Antibody substitutions against histidinol-phosphate transaminase

The surface this antibody Fv covers on histidinol-phosphate transaminase from Actinomycetota consists of one face of a helix, neighbouring loops rich in charged residues, and the end of a second helix. Every structure and every effect on binding described here comes from computation, not from experiment.

Target sequence: MEARVARIAEERGRVAAALRDLPVDSWPSDANFILFRPRDRAADEVWGALLTHSVLIRNCADWDGLRGCLRVTIGTAEENDRFLHALKESL

Starting antibody: VH: QVQLVQSGAEVKKPGASVKVSCKAFGYNFTNYFMHWVRQAPGQGLEWVGWIMPHGIIARYAQKFQGRVTMTRDTSISTAYMELSRLRSDDTAVYYCARKNLISPSRQLSWGQGTMVTVSS VL: DIQMTQSPSSVSASVGDRVTIACQASQYINTDLNWYQQRPGKAPQLLIYAASKLQSGVPSRFSGSGSGTDFTLTINSLQPEDFATYYCQQTGTTQRTFGGGTKLEIK

Structure prediction before any mutation:
């Protein structure tokens, strides 16, 4: 449905904007996820810290071309807020 | 400040196993990766692996895969590294090292090291 | 695994000297590189993380630089407590790897 697609795109934009204020690199996406790379901590350490906050995202750090990257899937506004809060505590 | 205290030195024969403990004292322990690093006499540092704070998920250096097991007992704030089928080139000081995962701290704490000697 | 090649393996220097230590990764690791100091009989201590960022409490005479595959640790006025062995470590993959070390000895 068009409302779900519009909601995902809106939330993707909101999460991308929030990431720009954090010590991470991130890249534009038209998909339902965002790739980002922590600048100050190893990716698997950030991934592990997020797990201690009950936030599970994909660790892409060992993939060719994605070294140091993590991947977050865009969910509901509440899910995305939990991710952003946990990420701020994990960096 | 976190203080990591490791178990005492061990002398083993080839083919045996050793289990080194690393007990944490101080602030809340459960939210840390525990790394293990070894150093053979006169040699450099070698990463052995890490274990996650709450899970049973561990990652090991490829050369130790199948011979090393890392575990934790959070009730006593203790991490363990067990190395099996010991050989003489496993003779080394084994260190545990903890990195705080909670921002803003980036403190890295090391245990004092445990000498493991493997000889006939 | 990413190999880390460290040079020189040893260096002899005097108090007040400037020393540089090089570390080269076999593959691109961005800035995911740590430097450690280890005094004899002691556990290593973190000096530099993320290639160039000073760990809290580390004197400003230590500095790190580089990205990609080539990295440098610089000590800009050696003090007696700086005579130790220095290690780089890549943290860009799960399989952490250390360089072979550089022993810094008093002349």
């Amino acid at each position: 449905m068009e409302a779900r697609v519009a909601r995902i795109a809106e939330e993707r934009g909101r999460v991308a904007a929030a990431l720009r204020d954090l010590p991470v690199d991130s890249w534009p996406s038209d998909a339902n996820f965002i790739l980002f790379r922590p600048r100050d901590r190893a990716a698997d350490e950030v991934w592990g810290a997020l797990l201690t906050h009950s936030v599970l995202i994909r660790n892409c750090a060992d993939w060719d071309g994605l070294r140091g990257c993590l991947r977050v899937t865009i969910g509901t506004a509440e899910e995305n807020d939990r991710f952003l809060h946990a990420l701020k505590e994990s960096l | 400040q976190v203080q990591l205290v490791q178990s005492g030195a061990e002398v083993k024969k080839p083919g045996a196993s050793v289990k080194v403990s690393c007990k944490a004292f101080g602030y809340n322990f459960t939210n840390y990766f525990m790394h293990w690093v070894r150093q053979a006499p006169g040699q450099g540092l070698e990463w052995v692996g890490w274990i996650m704070p709450h899970g049973i998920i561990a990652r090991y250096a490829q050369k130790f895969q199948g011979r090393v097991t890392m575990t934790r007992d959070t009730s006593i704030s203790t991490a363990y590294m067990e190395l099996s089928r010991l050989r003489s080139d496993d003779t080394a000081v084994y260190y545990c090292a903890r990195k705080n995962l909670i921002s803003p701290s980036r403190q890295l704490s090391w245990g004092q090291g445990t000498m493991v000697t493997v000889s006939s | 695994d990413i190999q880390m090649t460290q040079s020189p393996s040893s260096v002899s220097a005097s108090v007040g000297d400037r020393v540089t230590i090089a570390c080269q990764a076999s593959q691109y690791i961005n800035t995911d590189l740590n430097w450690y100091q280890q005094r004899p009989g002691k556990a290593p201590q973190l000096l530099i993380y993320a290639a160039s960022k000073l760990q809290s409490g580390v004197p400003s005479r230590f500095s790190g630089s580089g990205s990609g595959t080539d990295f440098t640790l610089t000590i800009n006025s050696l003090q007696p407590e700086d005579f130790a062995t220095y290690y780089c470590q890549q943290t860009g993959t799960t399989q952490r790897t250390f360089g072979g070390g550089t022993k810094l000895e008093i002349k």

Numbering is sequential along each chain and follows no antibody scheme. The target's central helix carries acidic Asp44 and Glu45, then small Gly48 and Ala49, then polar Thr52 and His53. Its loops contribute Asp40, Arg41, Asp62 and Arg67. Each mutant is made from, and compared with, the template, meaning the best design so far.

Do heavy-chain F33W and I102R make a better or a worse binder?

Result: A better binder is predicted, and this mutant becomes the template. In CDR-H3, Ile102 only grazes target Arg41, whereas arginine lies against target Thr52 and His53 and hydrogen-bonds to both. In CDR-H1, the ring at position 33 shifts its contact from target Gly48 to Asp44 and Glu45. The new polar contacts plausibly help, though the two substitutions are not separated here.

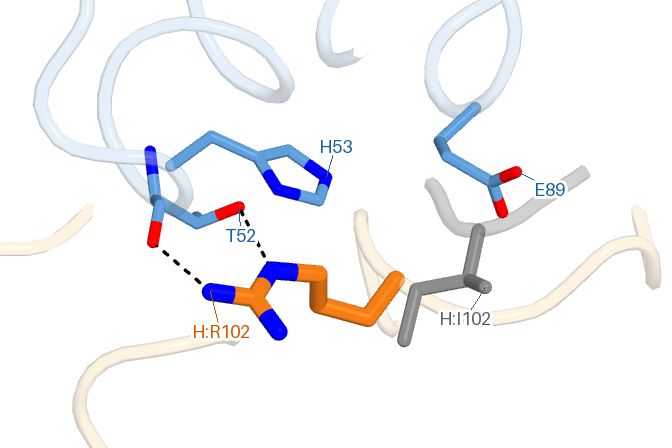
Heavy-chain I102R, with the old side chain in gray, the new one in orange, and target Thr52, His53 and Glu89 in blue. Here and below, any dashes link polar atoms that lie close in one sampled model; the text follows the consensus of the predictions, so the two can differ.

Is binding tighter or looser after heavy-chain N100D, L101Q and R106Y?

Result: Looser, in the model, so the template stays. Heavy-chain position 100 remains marginal. Gln101 gains hydrogen bonds but gives up much of leucine's packing along the target helix, while the adjacent Arg102 loses its bonds to target Thr52. Heavy-chain Tyr106 removes a positive charge near target Arg41, but also a bond to the backbone of target Leu91. Added hydrogen bonds need not repay the contacts they replace.

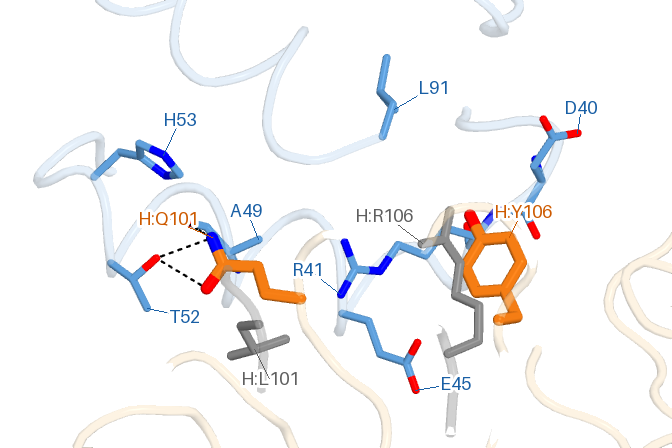
Heavy-chain L101Q and R106Y with target Asp40, Arg41, Glu45, Ala49, Thr52, His53 and Leu91.

Does the heavy-chain L101N mutant hold onto the target as well as before?

Result: No, it is predicted to hold on less well and is set aside. Leucine rests on target Glu45, Gly48, Ala49 and Thr52, and its backbone hydrogen-bonds to Arg41. Asparagine keeps only a faint contact with that arginine. The target's small glycine and alanine probably leave a shallow patch better suited to a hydrocarbon side chain than to an amide.

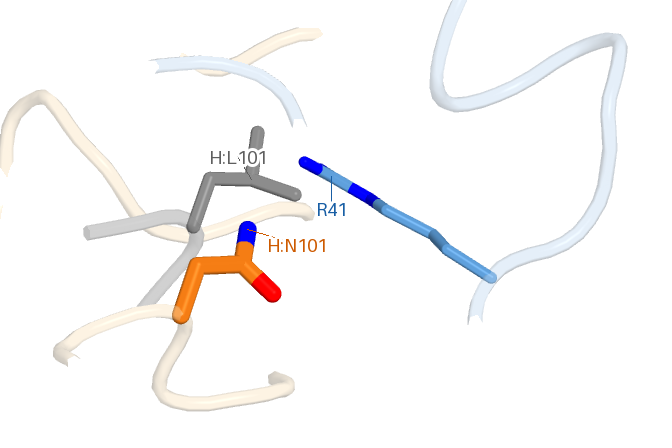
Heavy-chain L101N near target Arg41, with the old binder laid onto the new pose.

Would heavy-chain W33N with light-chain G92E disrupt binding?

Result: Yes, predicted binding is severely disrupted, and the template stands. No reliable pose emerges, so the new contacts are unknown. Losing the ring that covers target Asp44 and Glu45 could be responsible, as could fitting a glutamate beside target Arg67 and Gly68.

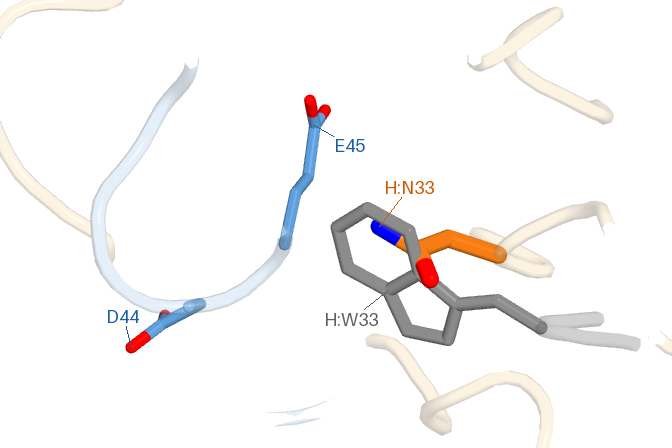
Heavy-chain W33N with target Asp44 and Glu45.

How does heavy-chain R102H rate as a modification?

Result: Neutral, by prediction, and the template keeps arginine. Histidine loses the hydrogen bonds to target Thr52 and His53 and merely brushes His53 and Glu89. Meanwhile, light-chain Arg96 gains a salt bridge to target Glu45, which may compensate. Arginine's bonds therefore do not appear indispensable.

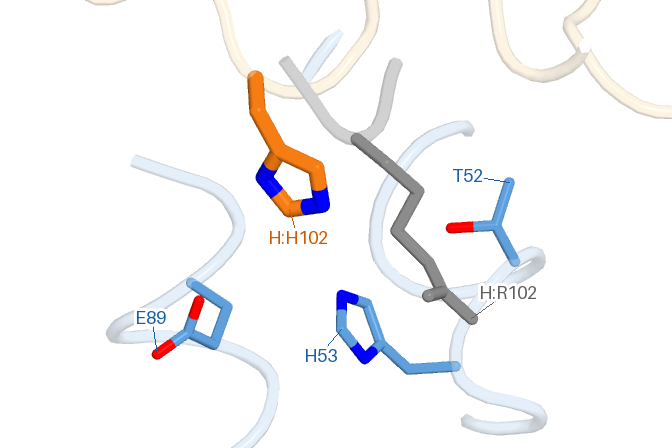
Heavy-chain R102H with target Thr52, His53 and Glu89.

Would you expect heavy-chain R102I with light-chain I29V to loosen the hold?

Result: Yes, the modelled hold loosens, and neither is kept. Heavy-chain Ile102 makes no lasting contact in place of arginine's bonds to target Thr52 and His53. Light-chain position 29 has no stable contact before or after, so the heavy-chain substitution is the likelier cause, although an indirect effect of the valine is possible.

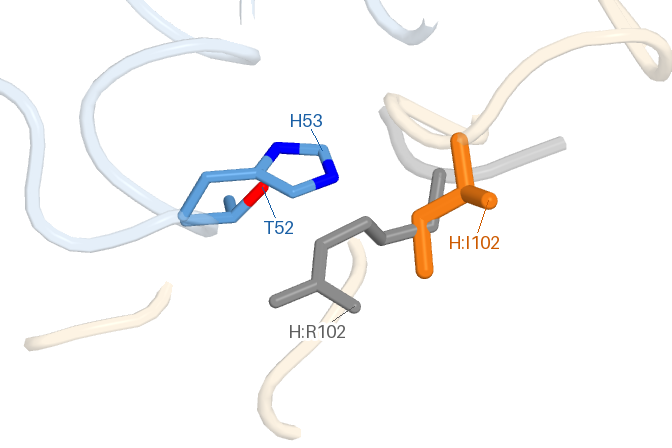
Heavy-chain R102I with target Thr52 and His53.

Does light-chain G92L make this a better or a worse binder?

Result: A better one, as computed, and it becomes the template. Glycine in CDR-L3 hardly reaches target Arg67 and Gly68, whereas leucine settles against Arg67 with no other contact changing. Arginine has a hydrocarbon stem and a flat charged end, both of which offer packing surface, so leucine probably fills unused space.

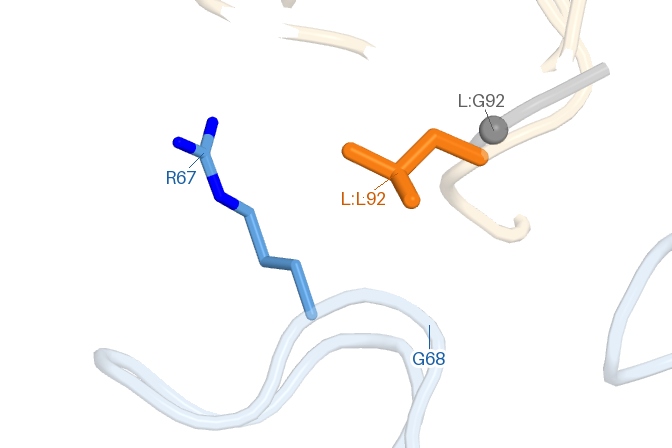
Light-chain G92L with target Arg67 and Gly68.

Tighter or looser binding after heavy-chain K99R, R102Y and R106L?

Result: Looser binding is predicted, so the template is unchanged. Heavy-chain Arg99 keeps the salt bridge to target Glu45, but loses lysine's packing there and brings its charge near target Arg41. Heavy-chain Tyr102 leans on target His53 without arginine's hydrogen bonds, and Leu106 still contacts target Arg41. Positions 99 and 102 are both plausible sources of the loss.

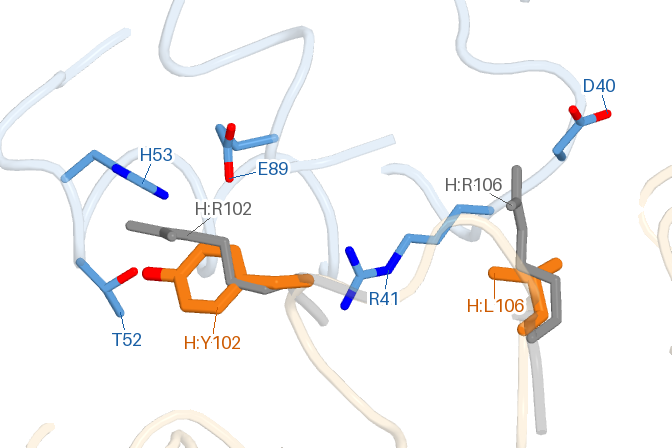
Heavy-chain R102Y and R106L with target Asp40, Arg41, Thr52, His53 and Glu89, the old binder laid onto the new pose.

Does the light-chain T94I mutant hold on as well as the template?

Result: No, its computed hold is weaker, and threonine stays. Threonine hydrogen-bonds to target Asp62 through both backbone and side chain, while isoleucine only rests against it. Both residues are branched, but isoleucine lacks a hydroxyl, suggesting that this acidic spot prefers a hydrogen-bond donor.

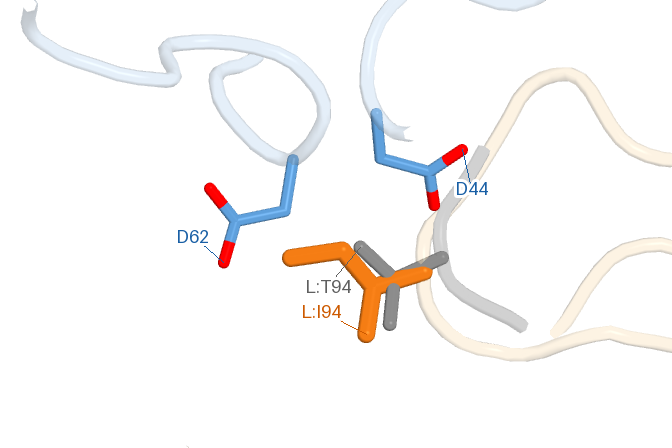
Light-chain T94I with target Asp44 and Asp62.

Would heavy-chain W33K and L101W with light-chain T94R disrupt binding?

Result: Yes, the prediction is far worse, and none is kept. The model cannot place this mutant with confidence. The substitutions remove a ring beside target Asp44 and Glu45, add bulk against the helix, and replace a small partner of target Asp62 with a long one. Their shares in the loss cannot be separated.

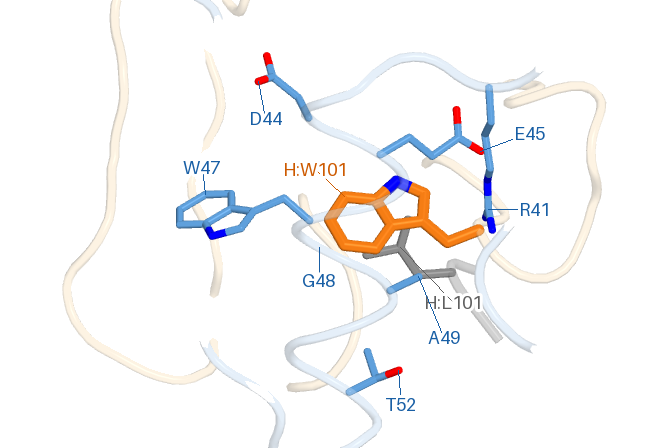
Heavy-chain L101W laid onto the earlier design's pose, with target Arg41 and helix residues including Glu45, Gly48, Ala49 and Thr52.

How do heavy-chain W33F and G55V with light-chain T93M rate?

Result: Beneficial, in the prediction, and all three enter the template. Heavy-chain Phe33 covers target Asp44 and Glu45 as tryptophan does, and Val55 comes just within reach of target Leu51. Light-chain Met93 keeps threonine's contact with target Arg67 and extends to Asp62. Elsewhere, heavy-chain Trp50 regains a hydrogen bond to target Asp44, and new bonds reach the target backbone at Arg39 and Glu89. The gain belongs to the set as a whole.

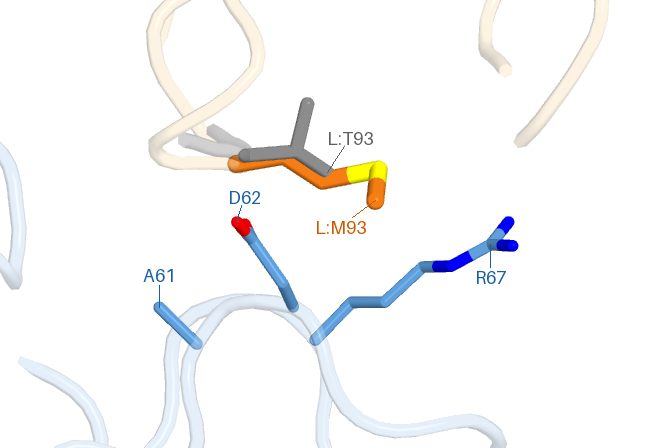
Light-chain T93M with target Ala61, Asp62 and Arg67.

Would you expect heavy-chain R102F to loosen the hold?

Result: Yes, it loosens in the model, so arginine remains. Phenylalanine lies across target Ala49, Thr52 and His53 but makes none of arginine's hydrogen bonds, and several other heavy-chain packing contacts slip. Since histidine is tolerated without those bonds, the trouble may be a purely nonpolar side chain at this polar end of the helix.

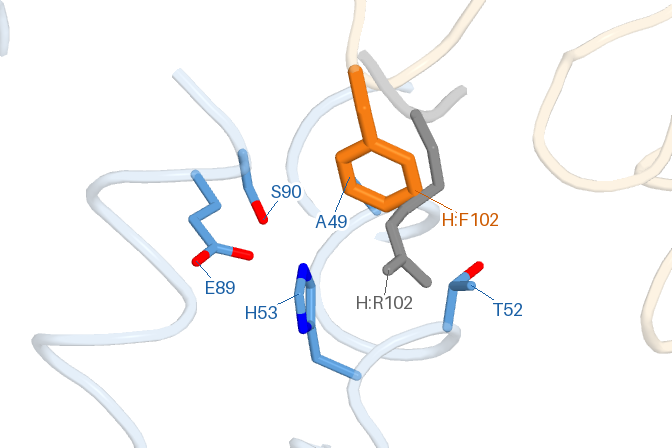
Heavy-chain R102F with target Ala49, Thr52, His53, Glu89 and Ser90.

Do light-chain D32V and L92F make a better or a worse binder?

Result: Neither; predicted binding stays comparable, and the template is retained. Light-chain Val32 meets target Arg41 and Ala42, where aspartate makes little contact. Light-chain Phe92 keeps leucine's contacts with target Arg67 and Gly68 and adds Arg37. However, heavy-chain Arg102 loses its bond to target His53, which may offset the extra packing.

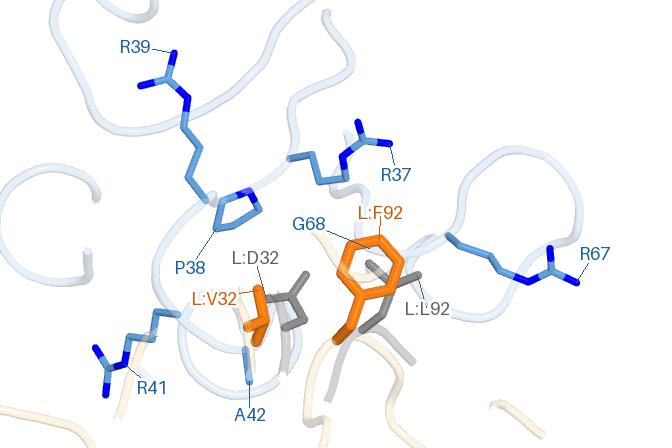
Light-chain L92F and D32V with target Arg37, Pro38, Arg39, Arg41, Ala42, Arg67 and Gly68.

Tighter or looser binding after heavy-chain K99R with light-chain L92S?

Result: Much looser, by prediction, and both are dropped. Serine only skims the target loops where leucine sits against Arg67 and Gly68. Heavy-chain Arg99 preserves both the packing and the salt bridge with target Glu45, while Arg106 loses its bond to target Glu89. Lost bulk at light-chain 92 fits the earlier comparison with glycine, but K99R is never tested alone and may contribute.

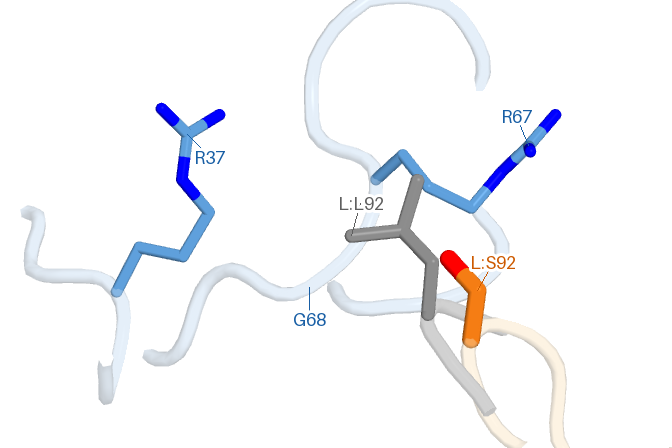
Light-chain L92S with target Arg37, Arg67 and Gly68.

Does the mutant with heavy-chain R102Y and S103N and light-chain R96S hold on as well as before?

Result: No, it is expected to hold on far less well, and the template stays. Its pose is too uncertain to show contacts. In the template, heavy-chain Arg102 bonds to target Thr52 and His53, heavy-chain Ser103 is peripheral, and light-chain Arg96 forms a salt bridge with target Asp44. Removing both arginines plausibly releases both ends of the helix.

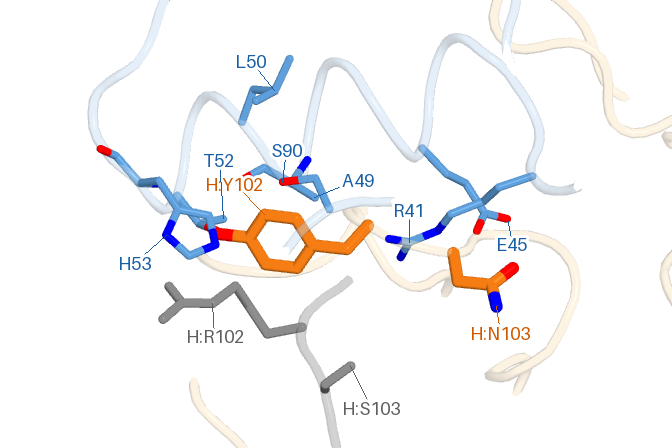
Heavy-chain R102Y and S103N laid onto the earlier design's pose, with target residues including Ala49, Thr52, His53 and Ser90.

Would heavy-chain F33M and R102F with light-chain L92F disrupt binding?

Result: Yes, computed binding suffers greatly, and none is carried forward. Heavy-chain Met33 still touches target Asp44 and Glu45, and light-chain Phe92 again adds target Arg37. Heavy-chain Phe102, already unfavorable alone, again forfeits the bonds to target Thr52 and His53. The contacts do not fully explain so large a drop.

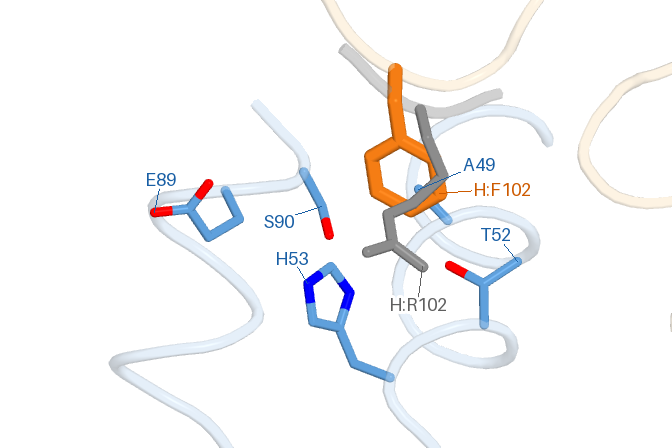
Heavy-chain R102F with target Ala49, Thr52, His53, Glu89 and Ser90.

The best design overall is the template formed by heavy-chain W33F and G55V with light-chain T93M. It differs from the start by heavy-chain G55V and I102R and light-chain G92L and T93M, with phenylalanine back at heavy-chain 33. Its interface is modelled with confidence, and its predicted binding is far better than that of the starting antibody.

Final antibody: VH: QVQLVQSGAEVKKPGASVKVSCKAFGYNFTNYFMHWVRQAPGQGLEWVGWIMPHVIIARYAQKFQGRVTMTRDTSISTAYMELSRLRSDDTAVYYCARKNLRSPSRQLSWGQGTMVTVSS VL: DIQMTQSPSSVSASVGDRVTIACQASQYINTDLNWYQQRPGKAPQLLIYAASKLQSGVPSRFSGSGSGTDFTLTINSLQPEDFATYYCQQTLMTQRTFGGGTKLEIK

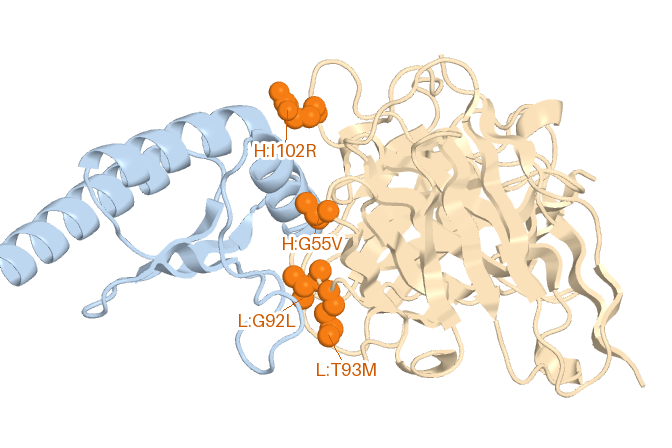
The whole final complex, with the target in pale blue, the binder in pale orange, and side chains that differ from the start as orange spheres.

Along the target helix, the predictions favor an aromatic ring at heavy-chain 33, leucine at heavy-chain 101 over target Gly48 and Ala49, and arginine at heavy-chain 102 beside target Thr52 and His53, with histidine a comparable alternative. The best design also pairs target Glu45 with heavy-chain Lys99 and target Asp44 with light-chain Arg96, though neither pairing is tested in isolation. At the target loops, the predictions favor a sizeable nonpolar side chain at light-chain 92 against Arg67, and a small hydrogen-bond donor such as threonine at light-chain 94 near Asp44 and Asp62. Light-chain Met93 and heavy-chain Val55 have support only as part of a set.

The predictions disfavor a small amide at heavy-chain 101 and purely nonpolar side chains at heavy-chain 102 or light-chain 94. On the weaker evidence of combined substitutions, they also discourage removing the ring at heavy-chain 33, placing serine or glutamate at light-chain 92, and replacing the basic residues that face the acidic end of the helix.